User: The target is the 16S rRNA (guanine(966)-N(2))-methyltransferase RsmD from a Thermoanaerobaculia bacterium. How does this 74-residue minibinder sit on it?

Target: MRIEAGELKGRAVAVPPGARPTEGRVRGALLSIWSERLPDARFLDLFAASGAVGLEALSRGALEAVFVESGREACKVLERNLRLAPAGATRLVRLAVPEALGALAAAGERFDLVFADPPYAWTVTEVFLNGVAAILATGGELALEHSRRVRPPESGGGLVRREARRYGESALAFYAREP

Starting design: RELRPGDTVPQVVRLFVDANTAYDAAGGKGKAASIARFEEYLAALQEINKAKPSDEARMAISFVKKHIERVKRQ

In silico complex, binder last:
Amino acid sequence: MRIEAGELKGRAVAVPPGARPTEGRVRGALLSIWSERLPDARFLDLFAASGAVGLEALSRGALEAVFVESGREACKVLERNLRLAPAGATRLVRLAVPEALGALAAAGERFDLVFADPPYAWTVTEVFLNGVAAILATGGELALEHSRRVRPPESGGGLVRREARRYGESALAFYAREP
Amino acid sequence: RELRPGDTVPQVVRLFVDANTAYDAAGGKGKAASIARFEEYLAALQEINKAKPSDEARMAISFVKKHIERVKRQ
């Protein structure tokens, strides 16, 4: 698959064996929705796999992208893909998502834009939303990709589901703090 | 932190990212001082590339230049 727009347009991104890549339509729509927010943003790619979404964010003007991936083979592929971007602007966190969110929070890190595309068997809970809330910057937003057959929580950690977008068998749910 | 002799390309980019993040967090206050700091990081990358040209350094230079120009237009 290839980066679709920005400074890295056309660069090839390898997909780890067995990974369900974020559909190109969903990735394109997400980053279009966030287009005015991406410049200089700190971006967090949870369940990063190939890192295509975080790399697309960097290509479109994000200042930094942090990638969370715990799979051994996926991390090898992700490390290779991250060579497309300046090394000081990326960081790979080799932990499962719950542990990674805790570690990022303990370090005082905050992110403007957070994307999560968990495996469909991974259950999204209010505990997950609490973890994301702890690392969202003021005005930050979470986009969650999920199966249309799953109903993610309406709220958690002070985050409220504000908007949903449907893309065939997938959906994007957007979470933010109430104004 | 201050630049140090021997800082690598990734280390200088990291300094730039941290400084730009701090500038954004301050709501754009101290723009001129921040741009001056950013230009020092750019100059450091250019010196590294001049001494030992590399794709890594060229990519970092392009990245830092792009973000500096964005700040200048604000």
């Amino acid at each position: 698959m290839r980066i679709e727009a920005g400074e890295l347009k056309g660069r090839a991104v390898a997909v780890p064996p067995g990974a369900r890549p974020t559909e190109g339509r969903v990735r394109g729509a997400l980053l279009s929705i966030w287009s005015e927010r991406l410049p200089d943003a700190r971006f967090l790619d949870l369940f990063a796999a190939s890192g295509a979404v975080g790399l697309e964010a960097l290509s479109r003007g994000a200042l930094e992208a942090v990638f969370v991936e715990s799979g051994r083979e996926a991390c090898k592929v992700l490390e290779r893909n991250l060579r497309l971007a300046p090394a000081g602007a990326t960081r790979l966190v080799r932990l499962a998502v719950p542990e990674a969110l805790g570690a990022l929070a303990a370090a005082g890190e905050r992110f403007d834009l957070v994307f999560a595309d968990p495996p469909y068997a991974w259950t999204v809970t209010e505990v997950f939303l609490n973890g994301v809330a702890a690392i969202l910057a003021t005005g930050g937003e979470l986009a969650l990709e999920h199966s249309r057959r799953v109903r993610p929580p309406e709220s958690g950690g002070g985050l409220v589901r504000r908007e949903a977008r449907r893309y065939g068998e997938s959906a994007l749910a957007f979470y933010a703090r109430e104004p | 932190r201050e630049l140090r002799p021997g800082d690598t390309v990734p280390q200088v980019v990291r300094l730039f990212v941290d400084a730009n993040t701090a500038y954004d967090a301050a709501g754009g206050k101290g723009k001129a001082a921040s741009i001056a700091r950013f230009e020092e990081y750019l100059a450091a990358l250019q010196e590294i590339n001049k001494a030992k040209p590399s794709d890594e350094a060229r990519m970092a230079i392009s990245f830092v230049k792009k973000h500096i120009e964005r700040v200048k237009r604000q």

Reply: The structures and binding effects I describe all come from computation, not experiment. The binder docks through helices 1 and 3. Its Val17, Asn20 and Phe63 gather around target Leu63, while its Pro10, Val13, Met59 and Phe63 cover the target stretch from Leu84 to Ala89. Around this largely nonpolar patch, binder Arg14 forms a salt bridge with target Glu64, binder His67 and Arg70 engage target Asp40, and binder Lys66 rests against target Glu7.

User: The starting design is the parent, the one to beat. What does p.Pro10Arg do in the first trial?

Reply: Predicted binding is essentially unchanged, so the parent stays. In helix 1, arginine lies against target Ala87 just as proline does, and its charge finds no partner. Elsewhere, binder Thr21 meets target Arg42 and binder Val17 leaves target Ala89, with no apparent net effect.

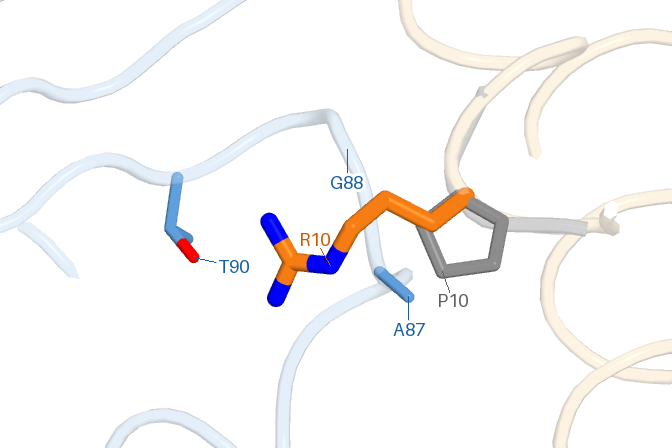
The p.Pro10Arg substitution beside target Ala87, Gly88 and Thr90, with the old side chain gray, the new one orange and target residues blue. These views use one predicted model apiece and draw its polar contacts as dashes; the text goes by what most predictions agree on, which may be fewer bonds.

User: And p.Met59Arg, in helix 3?

Reply: It is predicted to diminish binding sharply and is dropped. Methionine nestles against target Leu84, Ala85 and Pro86. Arginine gives up that packing and ends up near target Arg11, another positive charge. Lost nonpolar contact and repulsion probably both contribute.

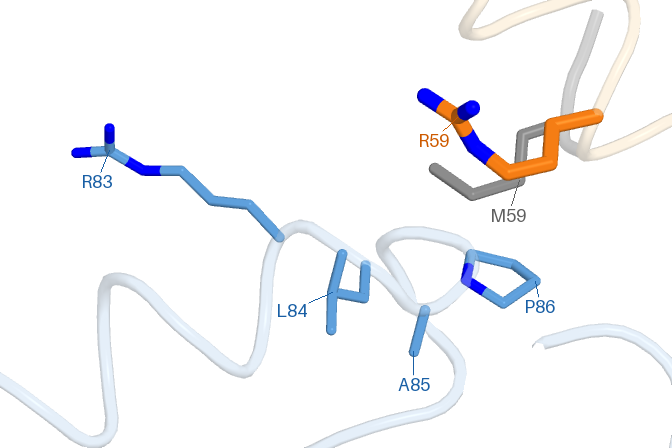
The p.Met59Arg substitution with target Arg83, Leu84, Ala85 and Pro86.

User: What happens with p.Lys29Ala?

Reply: The variant is predicted to bind about as well as the parent, which remains in place. Position 29 lies in a binder loop, where neither lysine nor alanine keeps hold of the target. Binder Val13 picks up target Ala89, without evident benefit.

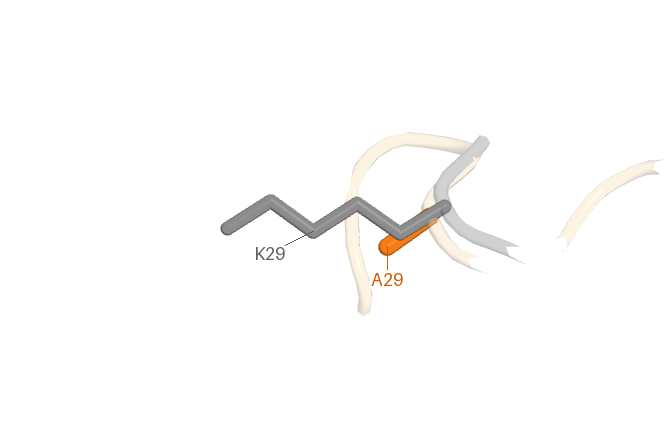
The p.Lys29Ala substitution, with no target residue near enough to draw.

User: How do p.Phe16Ile and p.Arg70Tyr fare together?

Reply: They make a much poorer predicted binder, and neither is kept. In helix 3, tyrosine lies against target Pro39 and Asp40 but cannot reproduce arginine's salt bridge to that aspartate. In helix 1, phenylalanine only grazes target Leu63, and isoleucine makes no lasting contact. The missing charge pair is a plausible cause, though this trial cannot separate the substitutions.

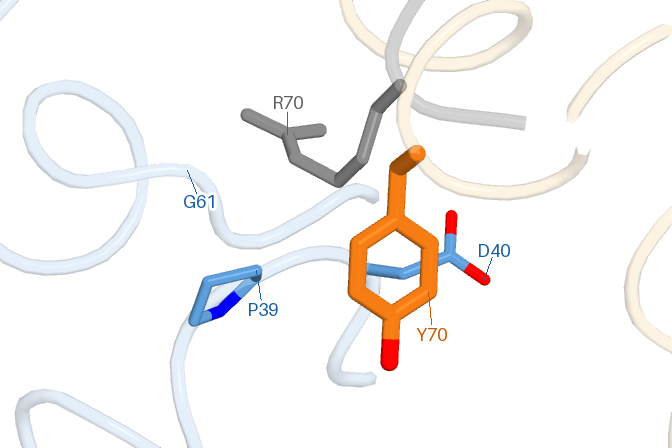
The p.Arg70Tyr substitution with target Pro39, Asp40 and Gly61.

User: What about p.Asp24Arg?

Reply: This substitution is predicted to boost binding greatly, and the variant becomes the parent. The original aspartate in helix 1 sits just within reach of target Asp40, acid facing acid. Arginine lies along that residue and forms a salt bridge with it, so a likely repulsion turns into an attraction. Binder Val13 also gains contact with target Ala89.

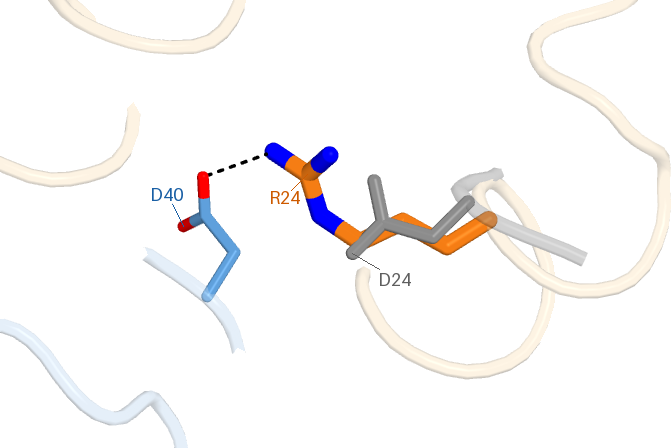
The p.Asp24Arg substitution with target Asp40.

User: With Arg24 in the binder, what comes of p.Pro10Leu plus p.Lys66Arg?

Reply: Predicted binding holds level, and the parent is retained. Leucine takes over proline's contact with target Ala87. In this parent, Lys66 both touches target Glu7 and forms a salt bridge with it, and arginine does the same. Each replacement seems simply to repeat an existing job.

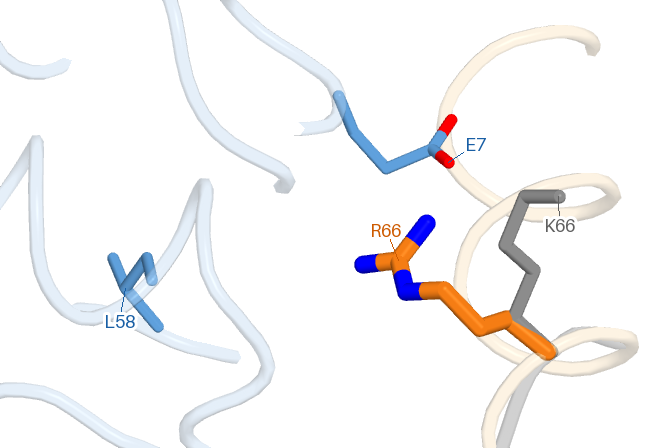
The p.Lys66Arg substitution with target Glu7 and Leu58.

User: And p.Lys29Ala on this parent?

Reply: Again there is no real difference in predicted binding, so Lys29 stays in the binder. The loop position remains clear of the target with either side chain, and no contacts shift elsewhere.

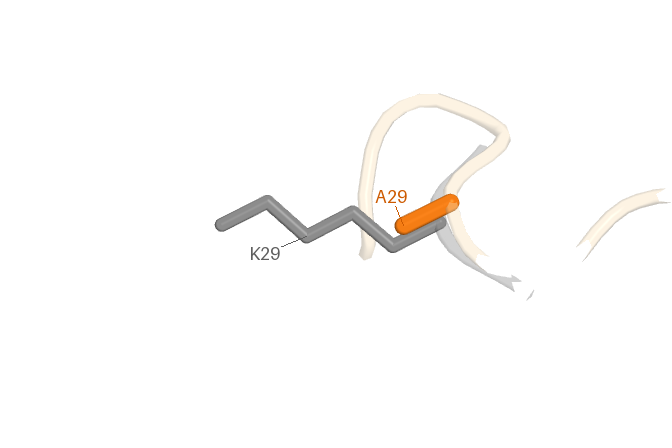
The p.Lys29Ala substitution, without any target residue close enough to show.

User: What does the trial of p.Glu56Lys with p.Lys66Tyr show?

Reply: The result is a better predicted binder, which becomes the parent with both substitutions. Both are in helix 3. Tyrosine gives up lysine's salt bridge to target Glu7 and settles against target Gly61, where the lack of a side chain can let a flat ring approach the backbone. At binder position 56, glutamate brushes target Ala87, while lysine has no steady partner. The ring's packing may help, as may the charge reversal, but neither is tested alone.

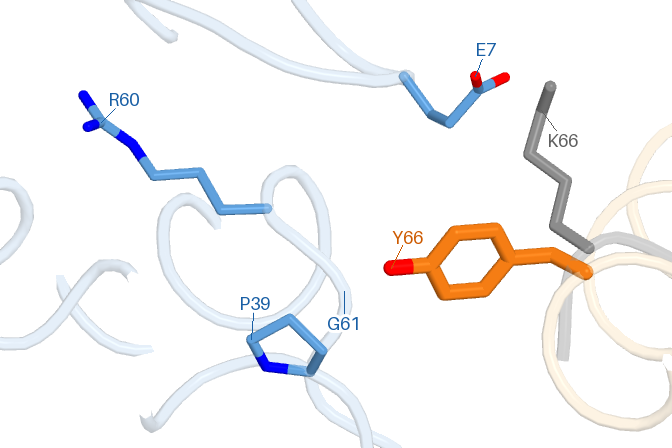
The p.Lys66Tyr substitution with target Glu7, Pro39, Arg60 and Gly61.

User: What follows from p.Val13Ile with p.Phe63Ile?

Reply: Predicted binding is greatly diminished, so the parent stands. The binder's Phe63 ring spans target Leu63, Pro86 and Ala89, whereas isoleucine hardly reaches the leucine. Binder Ile13 keeps target Gly88 and Ala89 but loses Ala87. Binder Met59 also shifts from target Leu84 and Ala85 toward Leu8. Despite some new contacts, the central patch appears to fit less well, and either substitution could contribute.

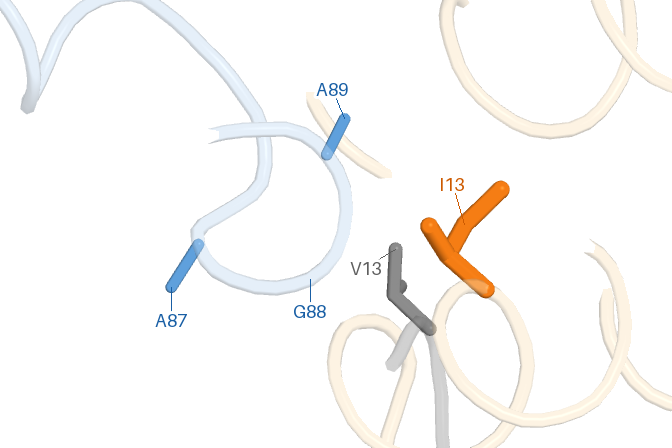
The p.Val13Ile substitution with target Ala87, Gly88 and Ala89.

User: Suppose p.Phe63Ile is paired with p.Asn20Leu instead?

Reply: That too is a far poorer predicted binder and is set aside. In helix 1, leucine touches target Leu63 as asparagine does, but binder Ile63 retains only target Pro86. Both isoleucine variants suggest that a smaller, branched side chain cannot cover the surface the ring does, although each carries a second substitution.

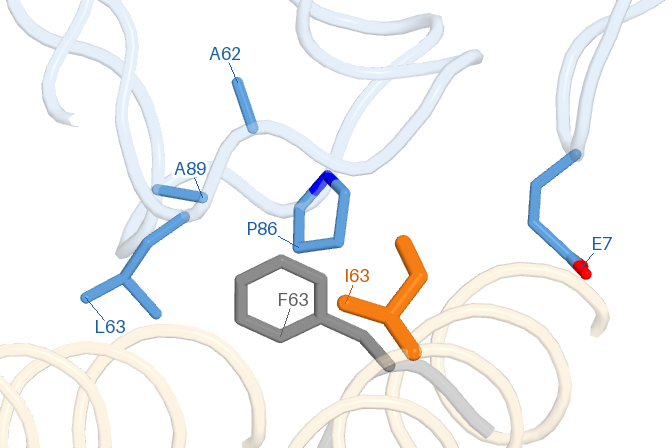
The p.Phe63Ile substitution with target Glu7, Ala62, Leu63, Pro86 and Ala89.

User: How about p.Arg14Leu and p.Asn20Ser?

Reply: Together they are predicted to diminish binding severely, and the parent is unchanged. Its Arg14 forms a salt bridge with target Glu64 and a hydrogen bond to the backbone of target Gly88. Leucine can make neither and only skims the glycine. Binder Ser20 still touches target Leu63, so the lost polar bonds are the likelier explanation, even though they hold the arginine near the like charge of target Arg91.

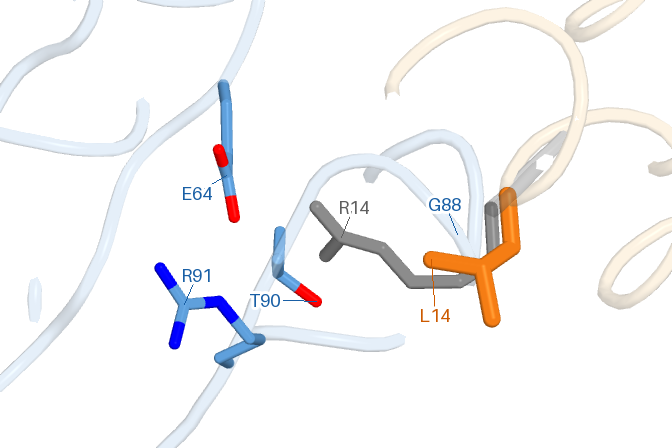
The p.Arg14Leu substitution with target Glu64, Gly88, Thr90 and Arg91.

User: What is the effect of p.Pro10Lys?

Reply: It leaves predicted binding about where it is and is not adopted. Lysine rests on target Ala87, like proline, arginine and leucine in this position. That contact seems to ask little of the side chain's shape or charge.

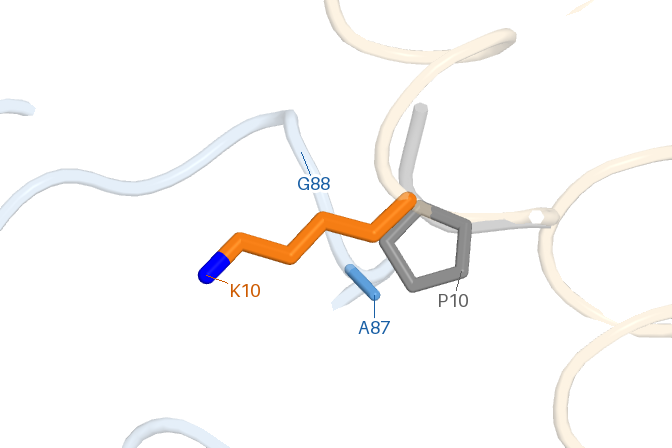
The p.Pro10Lys substitution with target Ala87 and Gly88.

User: And p.Arg70Leu by itself?

Reply: The variant is a poorer predicted binder, so the arginine stays. Leucine keeps contact with target Pro39 but loses both the packing and the salt bridge with target Asp40. A new hydrogen bond from binder Asn20 to that aspartate apparently does not compensate. As with tyrosine here, a neutral side chain leaves the charge pair unmade.

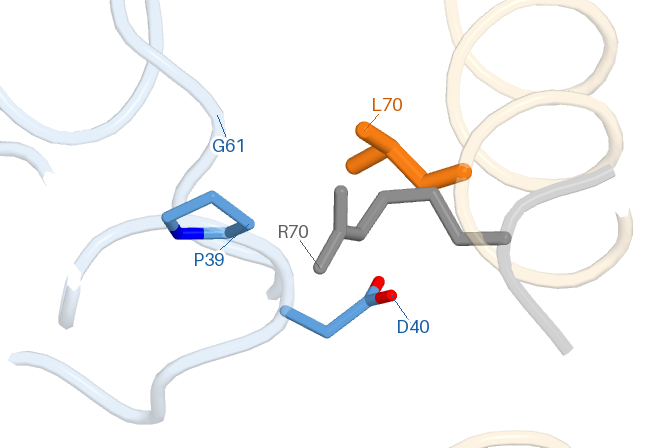
The p.Arg70Leu substitution with target Pro39, Asp40 and Gly61.

User: What does p.Val17Leu do alongside p.Phe63Tyr?

Reply: The pair is predicted to diminish binding markedly and is discarded. Binder Tyr63 preserves the ring's contacts and adds a hydrogen bond to the backbone of target Leu63. Binder Leu17 keeps target Leu63 and Glu64 but loses Ala89. These modest changes do not explain so large a drop. Crowding by the larger side chains, or the cost of burying a hydroxyl, is possible.

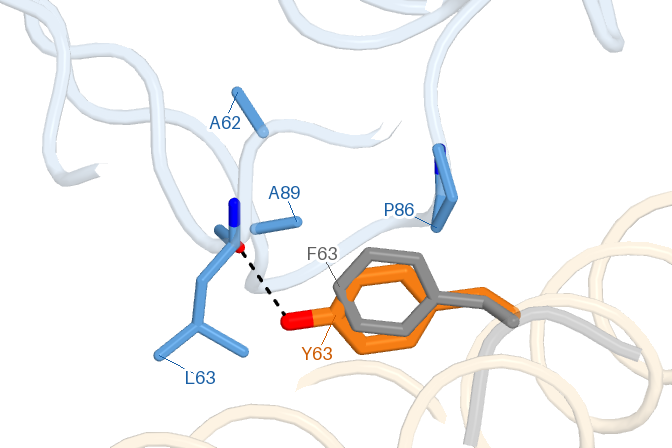
The p.Phe63Tyr substitution with target Ala62, Leu63, Pro86 and Ala89.

User: How does a trial of p.Arg14Gln with p.Tyr66Asn turn out?

Reply: It yields a substantially poorer predicted binder, and the parent carries on. Glutamine touches target Gly88 but lacks arginine's backbone hydrogen bond and its salt bridge to target Glu64. Asparagine trades tyrosine's packing on target Gly61 for a hydrogen bond to target Glu7. Either change could matter, though both variants lacking binder Arg14 lose the same bonds and fall steeply.

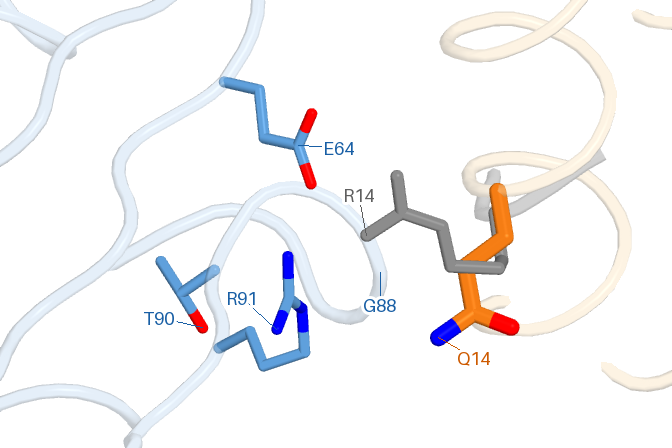
The p.Arg14Gln substitution with target Glu64, Gly88, Thr90 and Arg91.

User: What about p.Thr21Gln with p.Arg24Lys?

Reply: These are predicted to diminish binding, so neither goes forward. Threonine only brushes target Arg42 and Leu63, while glutamine hydrogen-bonds to target Glu64. Lysine still touches target Asp40, but without the salt bridge. Positive charge alone may be insufficient at binder position 24, with arginine's reach and broad tip also mattering, although the glutamine's part is unresolved.

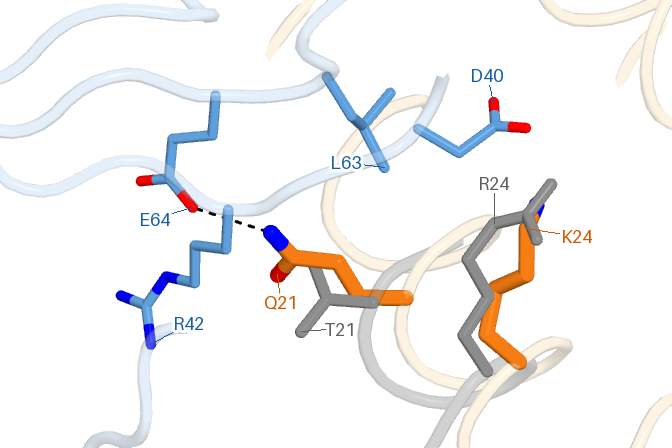
The p.Thr21Gln and p.Arg24Lys substitutions with target Asp40, Arg42, Leu63 and Glu64.

User: And p.Phe63Tyr combined with p.Tyr66Thr?

Reply: This variant is a poorer predicted binder than the parent and is not kept. Binder Tyr63 again hydrogen-bonds to the backbone of target Leu63 and covers target Pro86 and Ala89, but no longer packs against the leucine. Binder Thr66 loses target Gly61 and scarcely reaches Glu7. Reduced packing at either position could account for the decline.

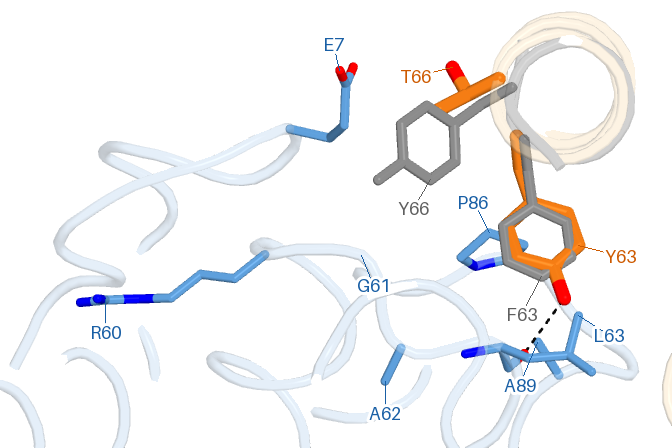
The p.Phe63Tyr and p.Tyr66Thr substitutions with target Glu7, Gly61, Leu63, Pro86 and Ala89.

User: Which design comes out best overall?

Reply: The one carrying p.Asp24Arg, p.Glu56Lys and p.Lys66Tyr. It is a far better predicted binder than the starting design, and its interface is modelled with confidence.

Final design: RELRPGDTVPQVVRLFVDANTAYRAAGGKGKAASIARFEEYLAALQEINKAKPSDKARMAISFVKYHIERVKRQ

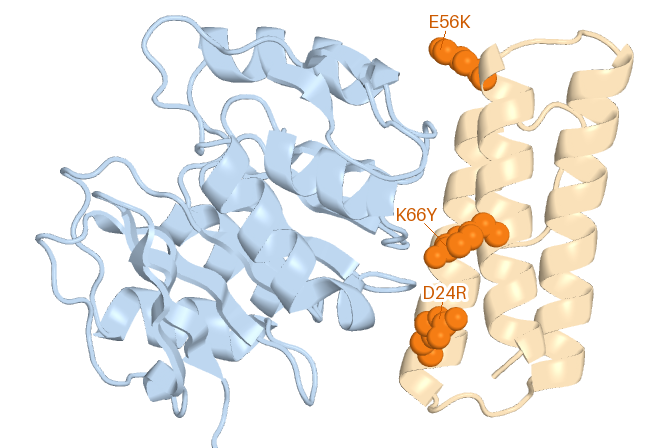
The final complex, with the target pale blue, the binder pale orange and the side chains that differ from the start as orange spheres.

User: So what does this target want from a binder?

Reply: The predictions favor a close nonpolar fit flanked by arginines. In the center, that means binder Phe63 across target Leu63, Pro86 and Ala89, binder Met59 against target Leu84 to Pro86, and compact valines at binder positions 13 and 17, with Asn20 alongside. The support for the valines, asparagine and phenylalanine comes only from paired substitutions.

At the edges, target Asp40 is best served by binder Arg24 and Arg70, with His67 supplying a hydrogen bond, and target Glu64 by binder Arg14. Tyrosine at binder position 66, lying on target Gly61, is favored in combination with Lys56. Binder positions 10 and 29 tolerate every replacement tried.

The predictions argue against an acid facing target Asp40, arginine at binder position 59, and neutral replacements for the salt-bridging arginines. They also discourage trading packing for a hydrogen bond, since no variant that gains one here improves on its parent.